# Mutating a minibinder against the response regulatory domain of mak3

The surface covered by this binder comprises one face of a helix and the loops beside it, on the response regulatory domain of mak3, a peroxide stress-activated histidine kinase from Schizosaccharomyces pombe. The binder, a 79-residue miniprotein, lay across it with two helices.

Target sequence: KILIAEDNPIVRMTLKKQLEHLGMDVDAAEDGKETLQIFESHPDNYYQVCFVDYHMPVYDGLEVTRRMRKIERKHGCAPLPIFALTADMQPTMETQFQEVGITHYLSKPFKKETLIKMLLQYL

Starting binder: GAKEERIREIEADLELLRELIPPIGKAIVKLEKELKANAKDKKKSKKIRKDLREDRAHFPRNTIDFPELEAELAEVKAQ

This is the structural model for those sequences.
Amino acid sequence: KILIAEDNPIVRMTLKKQLEHLGMDVDAAEDGKETLQIFESHPDNYYQVCFVDYHMPVYDGLEVTRRMRKIERKHGCAPLPIFALTADMQPTMETQFQEVGITHYLSKPFKKETLIKMLLQYL
Amino acid sequence: GAKEERIREIEADLELLRELIPPIGKAIVKLEKELKANAKDKKKSKKIRKDLREDRAHFPRNTIDFPELEAELAEVKAQ
Repeated sequence: KILIAEDNPIVRMTLKKQLEHLGMDVDAAEDGKETLQIFESHPDNYYQVCFVDYHMPVYDGLEVTRRMRKIERKHGCAPLPIFALTADMQPTMETQFQEVGITHYLSKPFKKETLIKMLLQYL
Repeated sequence: GAKEERIREIEADLELLRELIPPIGKAIVKLEKELKANAKDKKKSKKIRKDLREDRAHFPRNTIDFPELEAELAEVKAQ
């Protein structure tokens, strides 16, 4: 089961359809607050991977990650693999990703082969 | 056989990409119209331009995968 968080409806639809084409079961959120509500509404380890857009309204990808890691520490469960989605990689972003606990990042637009490669590491 | 299985895989991939053409194309046209209507509003224009860049980048005919899959299908069928 995969959770995706993306505010652009086309990018969200495209990623969801690509993952479903690969046989994945996908829940989608439109902003960081909805992402956290969905994450908290399910048991520990319900999701195997989360894709989170770096730039989202309300809570951006960094803030969503920080809050998810806090919830995981409170519950004592393993950290969910989190992939940050970005169209524009900046030099400081990699340090920020490591500090908040983001597992990998993925450039938009997404290729099928890149999605397969990343998913095989965690599924 | 193996040739027929590869053809079916490529056709399924192409079918997914073709399914994306109408909704993405419609979104691009809508955003282009909205950009013209909001050209003087700096906040709205900036957001619309960002969404246009992302939508255009995801349009299947603008991706390198689409022509590569078409070429591979033609090559496999010619065997």

The structures and outcomes described here were all computed, and none was measured. Each mutant was made from the best design so far, called the parent, and replaced it only if predicted to bind better. All mutations were in the binder.

## 1. A12R and E54Q

A12, in the first helix, only grazed the target's H21. E54, in the second, hydrogen-bonded to target N8 and formed a salt bridge with K108, but lay near the like-charged E6. The pair was predicted to leave binding about the same, and the parent stayed.

R12 still only grazed H21, while Q54 rested against target V11 and hydrogen-bonded to K108. In this parent, relief from repulsion may have offset the lost salt bridge.

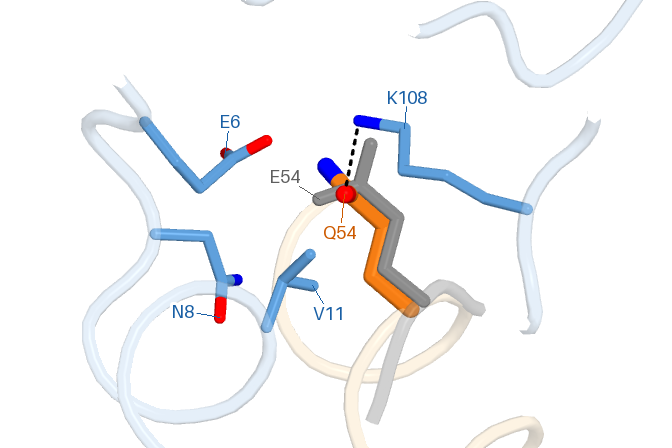
E54Q near target E6, N8, V11 and K108, with the old side chain gray, the new one orange and target residues blue. In every panel, a dashed line is a polar contact in that particular model; a bond that most other predictions lack is treated as absent in the text.

## 2. D13Y and D55L

D13, in the first helix, hydrogen-bonded to the target's H21 and lay against K112 in a salt bridge. D55, in the second, hydrogen-bonded to target N8 and touched I10. Replacing both was predicted to impair binding severely, so the mutant was dropped.

The binder could not be placed reliably, leaving no new contacts to interpret. Losing polar anchors on both helices is a plausible cause.

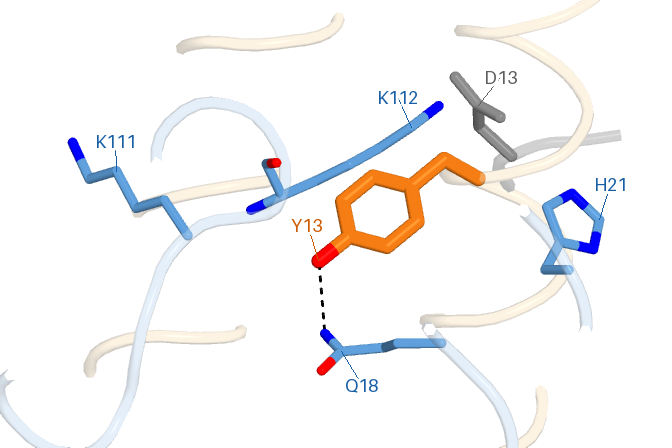
D13Y with target Q18, H21, K111 and K112.

## 3. D13Y and A57Y

The same mutation of D13, the partner of target H21 and K112, came with a tyrosine in place of A57, which sat against target P109. This too was predicted to impair binding, though less severely, and was discarded.

Again the pose was uncertain. Suspicion fell on the shared D13Y, since tyrosine cannot form a salt bridge, but a large ring at 57 might also have crowded the loop.

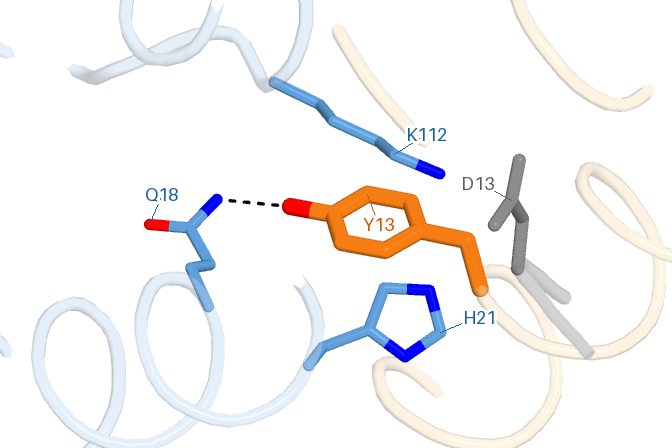
D13Y with target Q18, H21 and K112.

## 4. D51F and D65E

D51, in the second helix, scarcely reached the target's N8. Farther along, D65 lay against target K111 in a salt bridge. These mutations were predicted to improve binding, and the mutant became the parent.

F51 covered target D7, N8 and P9, whereas E65 only skimmed F110, K111 and K112. Binder K50 also gained a salt bridge with D7, and H58 a contact with K108. The ring seems the likelier contributor, as it offers a broad face to the loop and its proline, but neither mutation was tested alone.

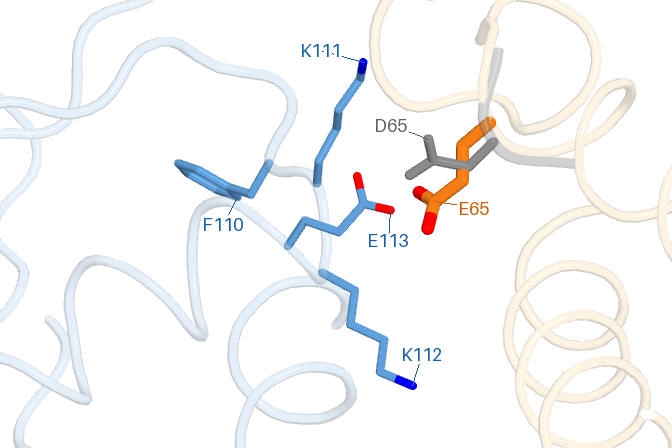
D65E with target F110, K111, K112 and E113.

## 5. F51Y and D55E

F51 lay over target D7, N8 and P9, and D55 held N8 by a hydrogen bond while touching I10. Although both substitutions were conservative, they were predicted to impair binding greatly, and the parent was kept.

No trustworthy pose emerged. Perhaps the hydrogen bond to N8 needed the short reach of aspartate, or the added hydroxyl fitted poorly against the loop.

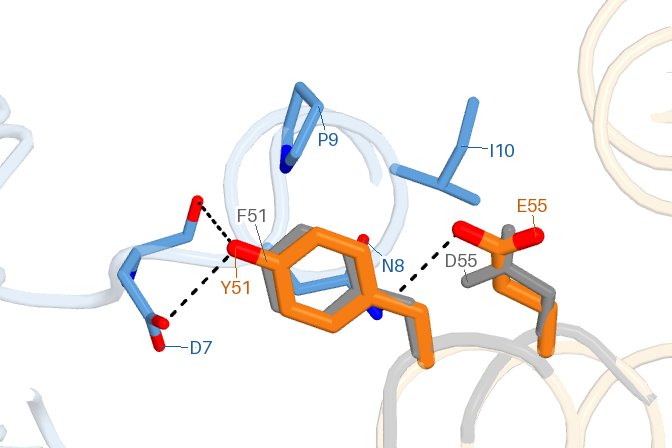
F51Y and D55E with target D7, N8, P9 and I10.

## 6. L16M and R61Q

L16, in the first helix, nestled against the target's K17, Q18 and H21. R61, in the second, had no lasting contact. Binding was predicted to improve, and both mutations were carried forward.

M16 kept Q18 and H21 but lost K17, and Q61 made no persistent contact, so the contacts do not explain the gain. Removing a positive charge from the neighbourhood of the target's lysine-rich loop may have helped.

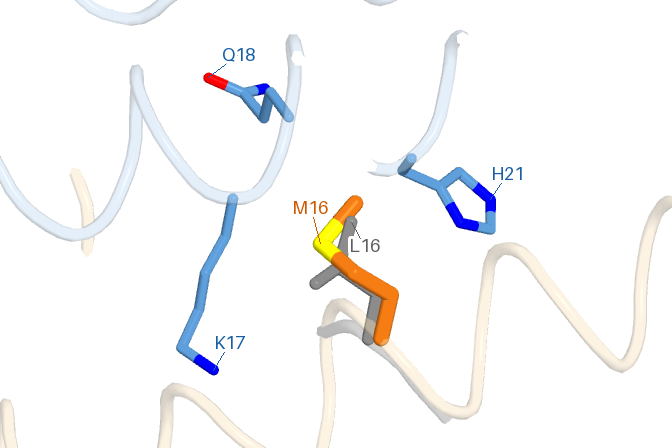
L16M with target K17, Q18 and H21.

## 7. E5R and A37K

E5 and A37, at opposite ends of the first helix, had no regular contact with the target. Making both basic was predicted to have little effect on binding, and the parent remained.

Neither new side chain engaged the target. A salt bridge between binder E9 and target K112 disappeared, which suggests that it was dispensable.

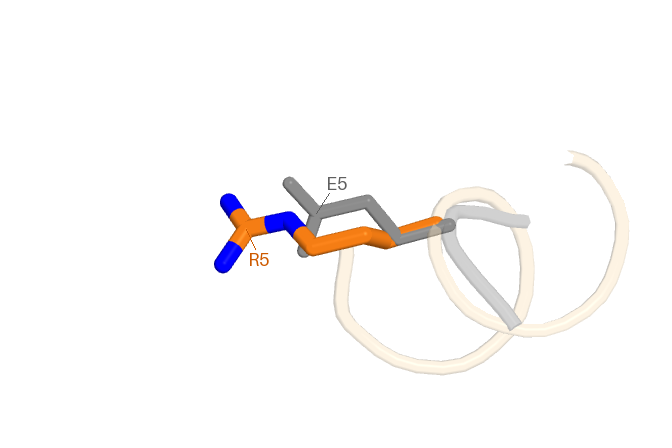
E5R, with no target residue near enough to be drawn.

## 8. M16L and P60G

M16, which touched target Q18 and H21, reverted to leucine, and P60, in the second helix with no stable target contact, became glycine. The combination was predicted to improve binding and became the new parent.

L16 regained target K17. Glycine made no lasting contact, but binder E54, A57 and H58 gained contacts with target K108, P109 and F110, respectively. Removing the rigid proline may have let the helix settle against that loop. With leucine restored, the net gain since mutant 4 came from R61Q and P60G together.

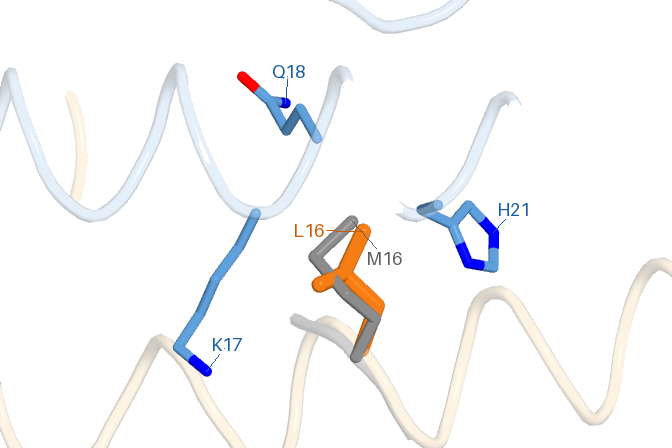
M16L with target K17, Q18 and H21.

## 9. N38Q and H58F

N38, at the end of the first helix, had no consistent target contact, while H58 rested on target P109 and F110. Predicted binding was essentially unchanged, and neither mutation was kept.

Q38 stayed clear of the target. F58 added contacts with target V11, T14 and K108, but binder D13 lost its packing against K112 and came near the like-charged E113. A gain on one helix may have been paid for on the other.

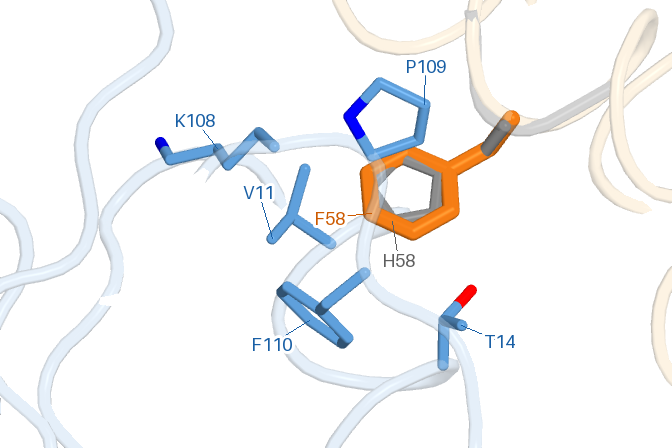
H58F with target V11, T14, K108, P109 and F110.

## 10. P22G and E54Q

P22, in the first helix, did not regularly touch the target. E54 now lay against target V11 and K108, with a salt bridge to K108 and a hydrogen bond to N8, near the acidic E6 and D53. The mutant was predicted to impair binding and was set aside.

Q54 kept N8 and V11 but lost K108. Binder K50 lost its salt bridge with E6 and instead hydrogen-bonded to the backbone of target H55. E54Q had been tolerated in mutant 1, so either the charge mattered more in this parent or P22G did the harm.

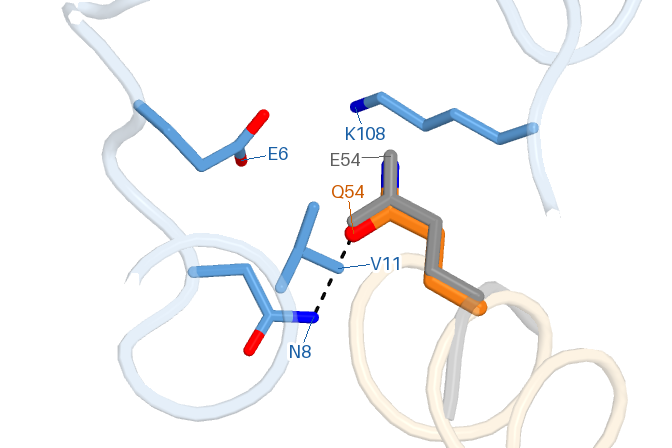
E54Q with target E6, N8, V11 and K108.

## 11. F51Y and E54H

F51 covered target D7, N8 and P9, and E54, one turn away, linked N8, V11 and K108. Changing the two was predicted to impair binding, so the parent stood.

Y51 hydrogen-bonded to D7 and still touched N8, but left P9. H54 contacted target A87 and K108 without a salt bridge, and binder K50 lost its bridges to E6 and D53. One new hydrogen bond apparently could not repay the disturbed charge network.

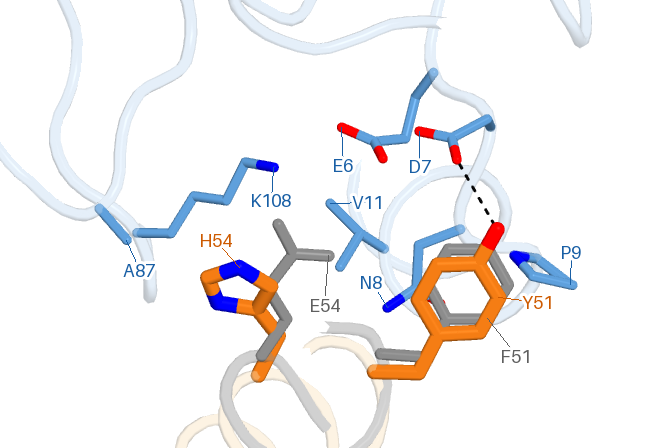
E54H and F51Y with target E6, D7, N8, P9, V11, A87 and K108.

## 12. D13H and F51K

D13 spanned the target's H21 and K112, and F51 lay over D7, N8 and P9. These replacements were predicted to impair binding and were not adopted.

H13 touched K112 but made neither the salt bridge nor the hydrogen bond to H21. K51 reached only N8, and binder K50 lost its bridge to E6. Lysine seemed a poor stand-in for the flat ring, even beside an acidic residue, though either mutation could account for the result.

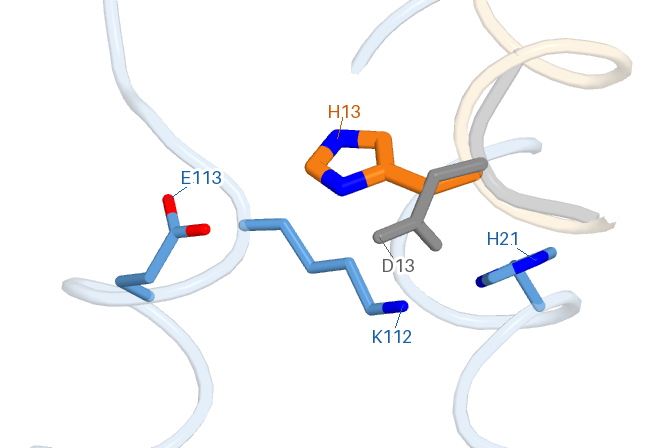
D13H with target H21, K112 and E113.

## 13. L16K and L20M

These leucines sat a turn apart on the first helix, L16 against target K17, Q18 and H21, and L20 against T14 and K17. The change was predicted to impair binding sharply, and both leucines were retained.

K16 kept only H21 and M20 only T14, while binder P23 lost target M13. The leucines probably formed a shared nonpolar patch against the aliphatic stem of K17, which a second lysine would tend to repel.

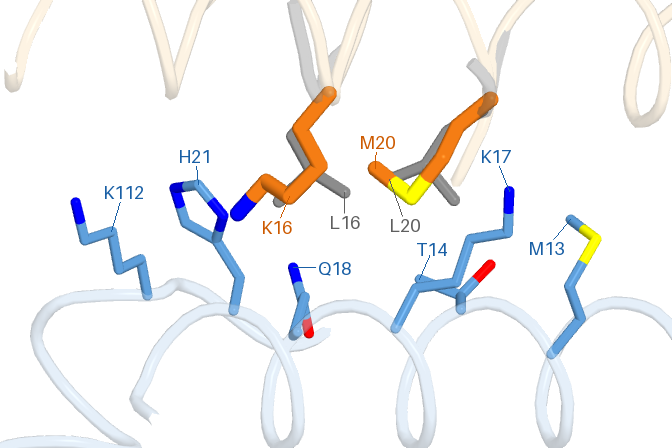
L16K and L20M with target M13, T14, K17, Q18, H21 and K112.

## 14. D13F and E65R

D13 made its polar links to target H21 and K112, whereas E65 no longer held any contact. Together the mutations were predicted to impair binding, and the parent was unchanged.

F13 touched K112 but lost both polar links. R65 formed a salt bridge with target E113, yet binder Q61 lost a hydrogen bond it had acquired to the backbone of F110. The new peripheral bridge was apparently worth less than what went.

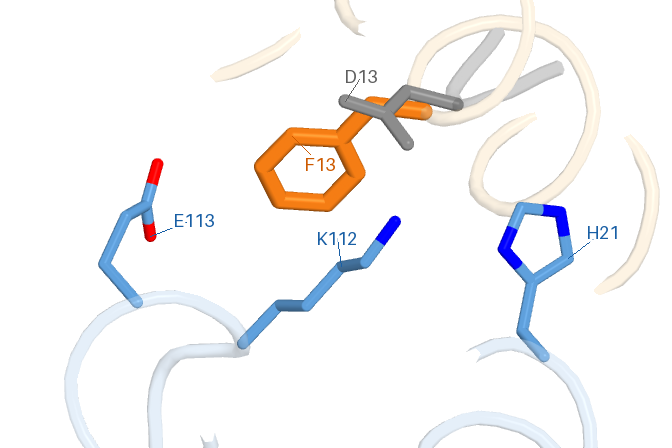
D13F with target H21, K112 and E113.

## 15. L16Y and Q61M

L16 contacted target K17, Q18 and H21. Q61 lay along target P109 and K111 and hydrogen-bonded to the F110 backbone. The mutant was predicted to impair binding and went no further.

Y16 hydrogen-bonded to Q18 and touched H21 but lost K17. M61 lay along the loop without the hydrogen bond. Binder D13 lost its bond to H21 and its packing against K112, and E19 its salt bridge with K17, suggesting that the bulky ring had shifted the first helix.

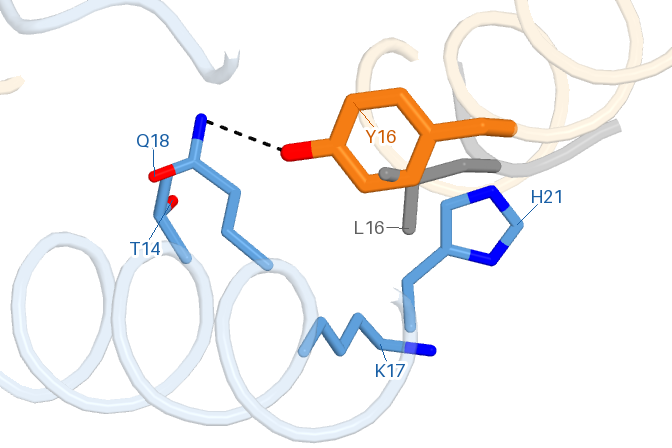
L16Y with target T14, K17, Q18 and H21.

## 16. L16A and A27V

L16 filled the space beside target K17, Q18 and H21, and A27, three turns along, met target I10. The pair was predicted to impair binding by a large margin and was rejected.

A16 made no sustained contact, while V27 still touched I10. Binder D13 lost its bond to H21 and its packing against K112, and P23 lost M13. Less bulk at one end and more at the other may have tilted the helix.

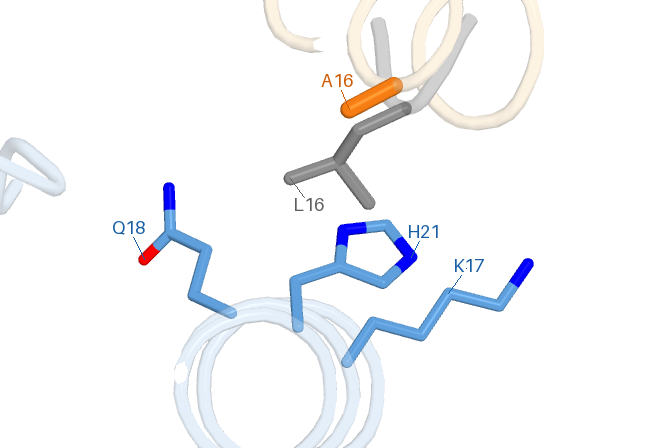
L16A with target K17, Q18 and H21.

## 17. D13S and L16A

Here L16, the partner of target K17, Q18 and H21, was shortened along with D13, which held H21 and K112. This was predicted to impair binding, less drastically than mutant 16, and the parent stayed.

S13 made only a hydrogen bond to K112, and A16 again lost its contacts. Alanine seems too short for this site. The milder outcome hints that A27V had added a cost of its own, although it was never tried alone.

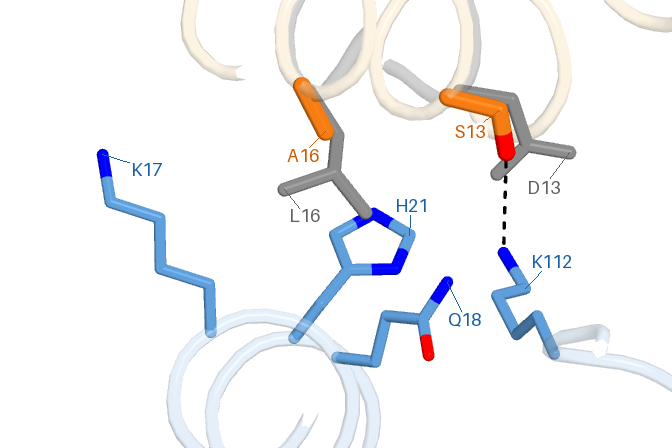
D13S and L16A with target K17, Q18, H21 and K112.

## 18. F51E and A57F

F51 covered target D7, N8 and P9, and A57 sat against P109. Mutating them was predicted to impair binding heavily, and neither change was kept.

E51 merely brushed N8 and P9, and F57 touched only P109, as alanine had. Binder K50 lost its bridges to E6 and D53, and D13 its packing against K112. An acid beside the target's acidic cluster probably hurt, and the ring at 57 may have wedged the helix outward.

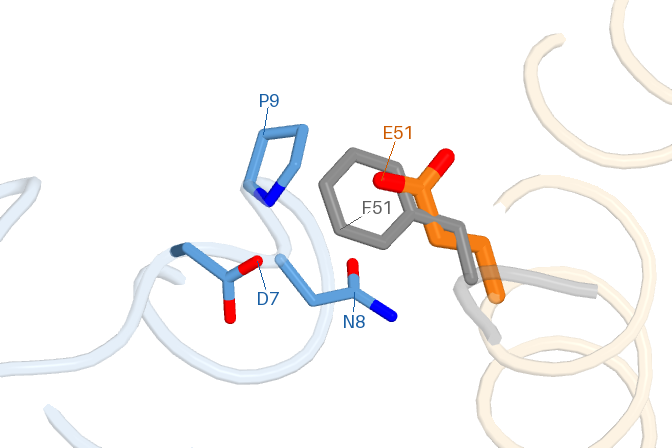
F51E with target D7, N8 and P9.

## 19. L20Q and Q61E

L20 lay against target T14 and K17, and Q61 against P109 and K111, with its hydrogen bond to the F110 backbone. These mutations were predicted to impair binding, and the parent was retained.

Q20 only skimmed target M13, T14, K17 and Q18, and binder E19 lost its bridge to K17. E61 kept just P109. Polar glutamine presumably packed less well than leucine, and glutamate, unlike the amide it replaced, cannot donate a hydrogen bond.

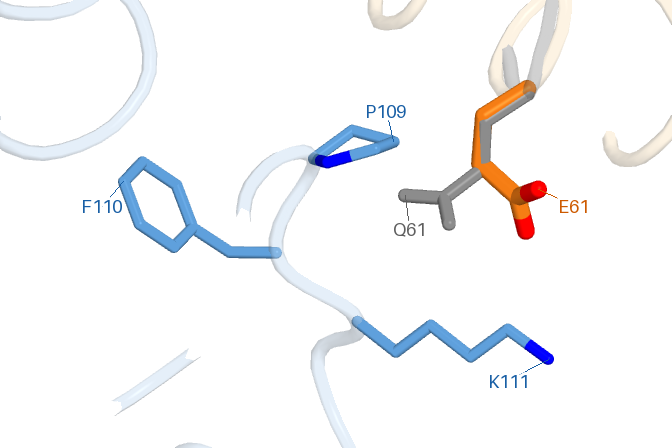
Q61E with target P109, F110 and K111.

## The best design and what the target wants

Mutant 8 was the best overall, differing from the start by D51F, P60G, R61Q and D65E. It was predicted to bind far better than the starting design, with a confidently modelled interface.

Final binder: GAKEERIREIEADLELLRELIPPIGKAIVKLEKELKANAKDKKKSKKIRKFLREDRAHFGQNTIEFPELEAELAEVKAQ

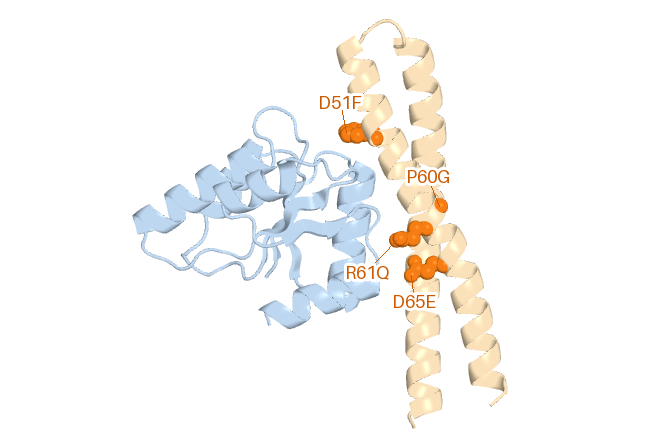
The final complex, with the target pale blue, the binder pale orange and side chains that differ from the start as orange spheres.

Because mutations came in pairs, the preferences at single positions are inferences. On the binder's first helix, the predictions favor aspartate at 13, linking target H21 and K112, and medium-sized nonpolar side chains at 16 and 20 against T14, K17, Q18 and H21. Leucine served at both, and methionine was tolerated at 16. Binder P23, I24 and A27 extended this strip over target M13 and I10.

On the second helix, they favor phenylalanine at 51 over target D7, N8 and P9, and aspartate at 55 for N8. Binder K50 paired with the target's acidic E6, D7 and D53, and E54 with K108, although glutamine at 54 was tolerated in the starting design. Along target P109 to K111, the favored set was a small residue at 57, histidine or phenylalanine at 58, glycine rather than proline at 60, and glutamine at 61 to bond with the backbone.

The predictions argue against removing the acid at 13, putting alanine, lysine or tyrosine at 16, making 20 polar, placing a charge or tyrosine at 51, or adding a large ring at 57. Extra contacts brought no predicted benefit when they came at the expense of these anchors.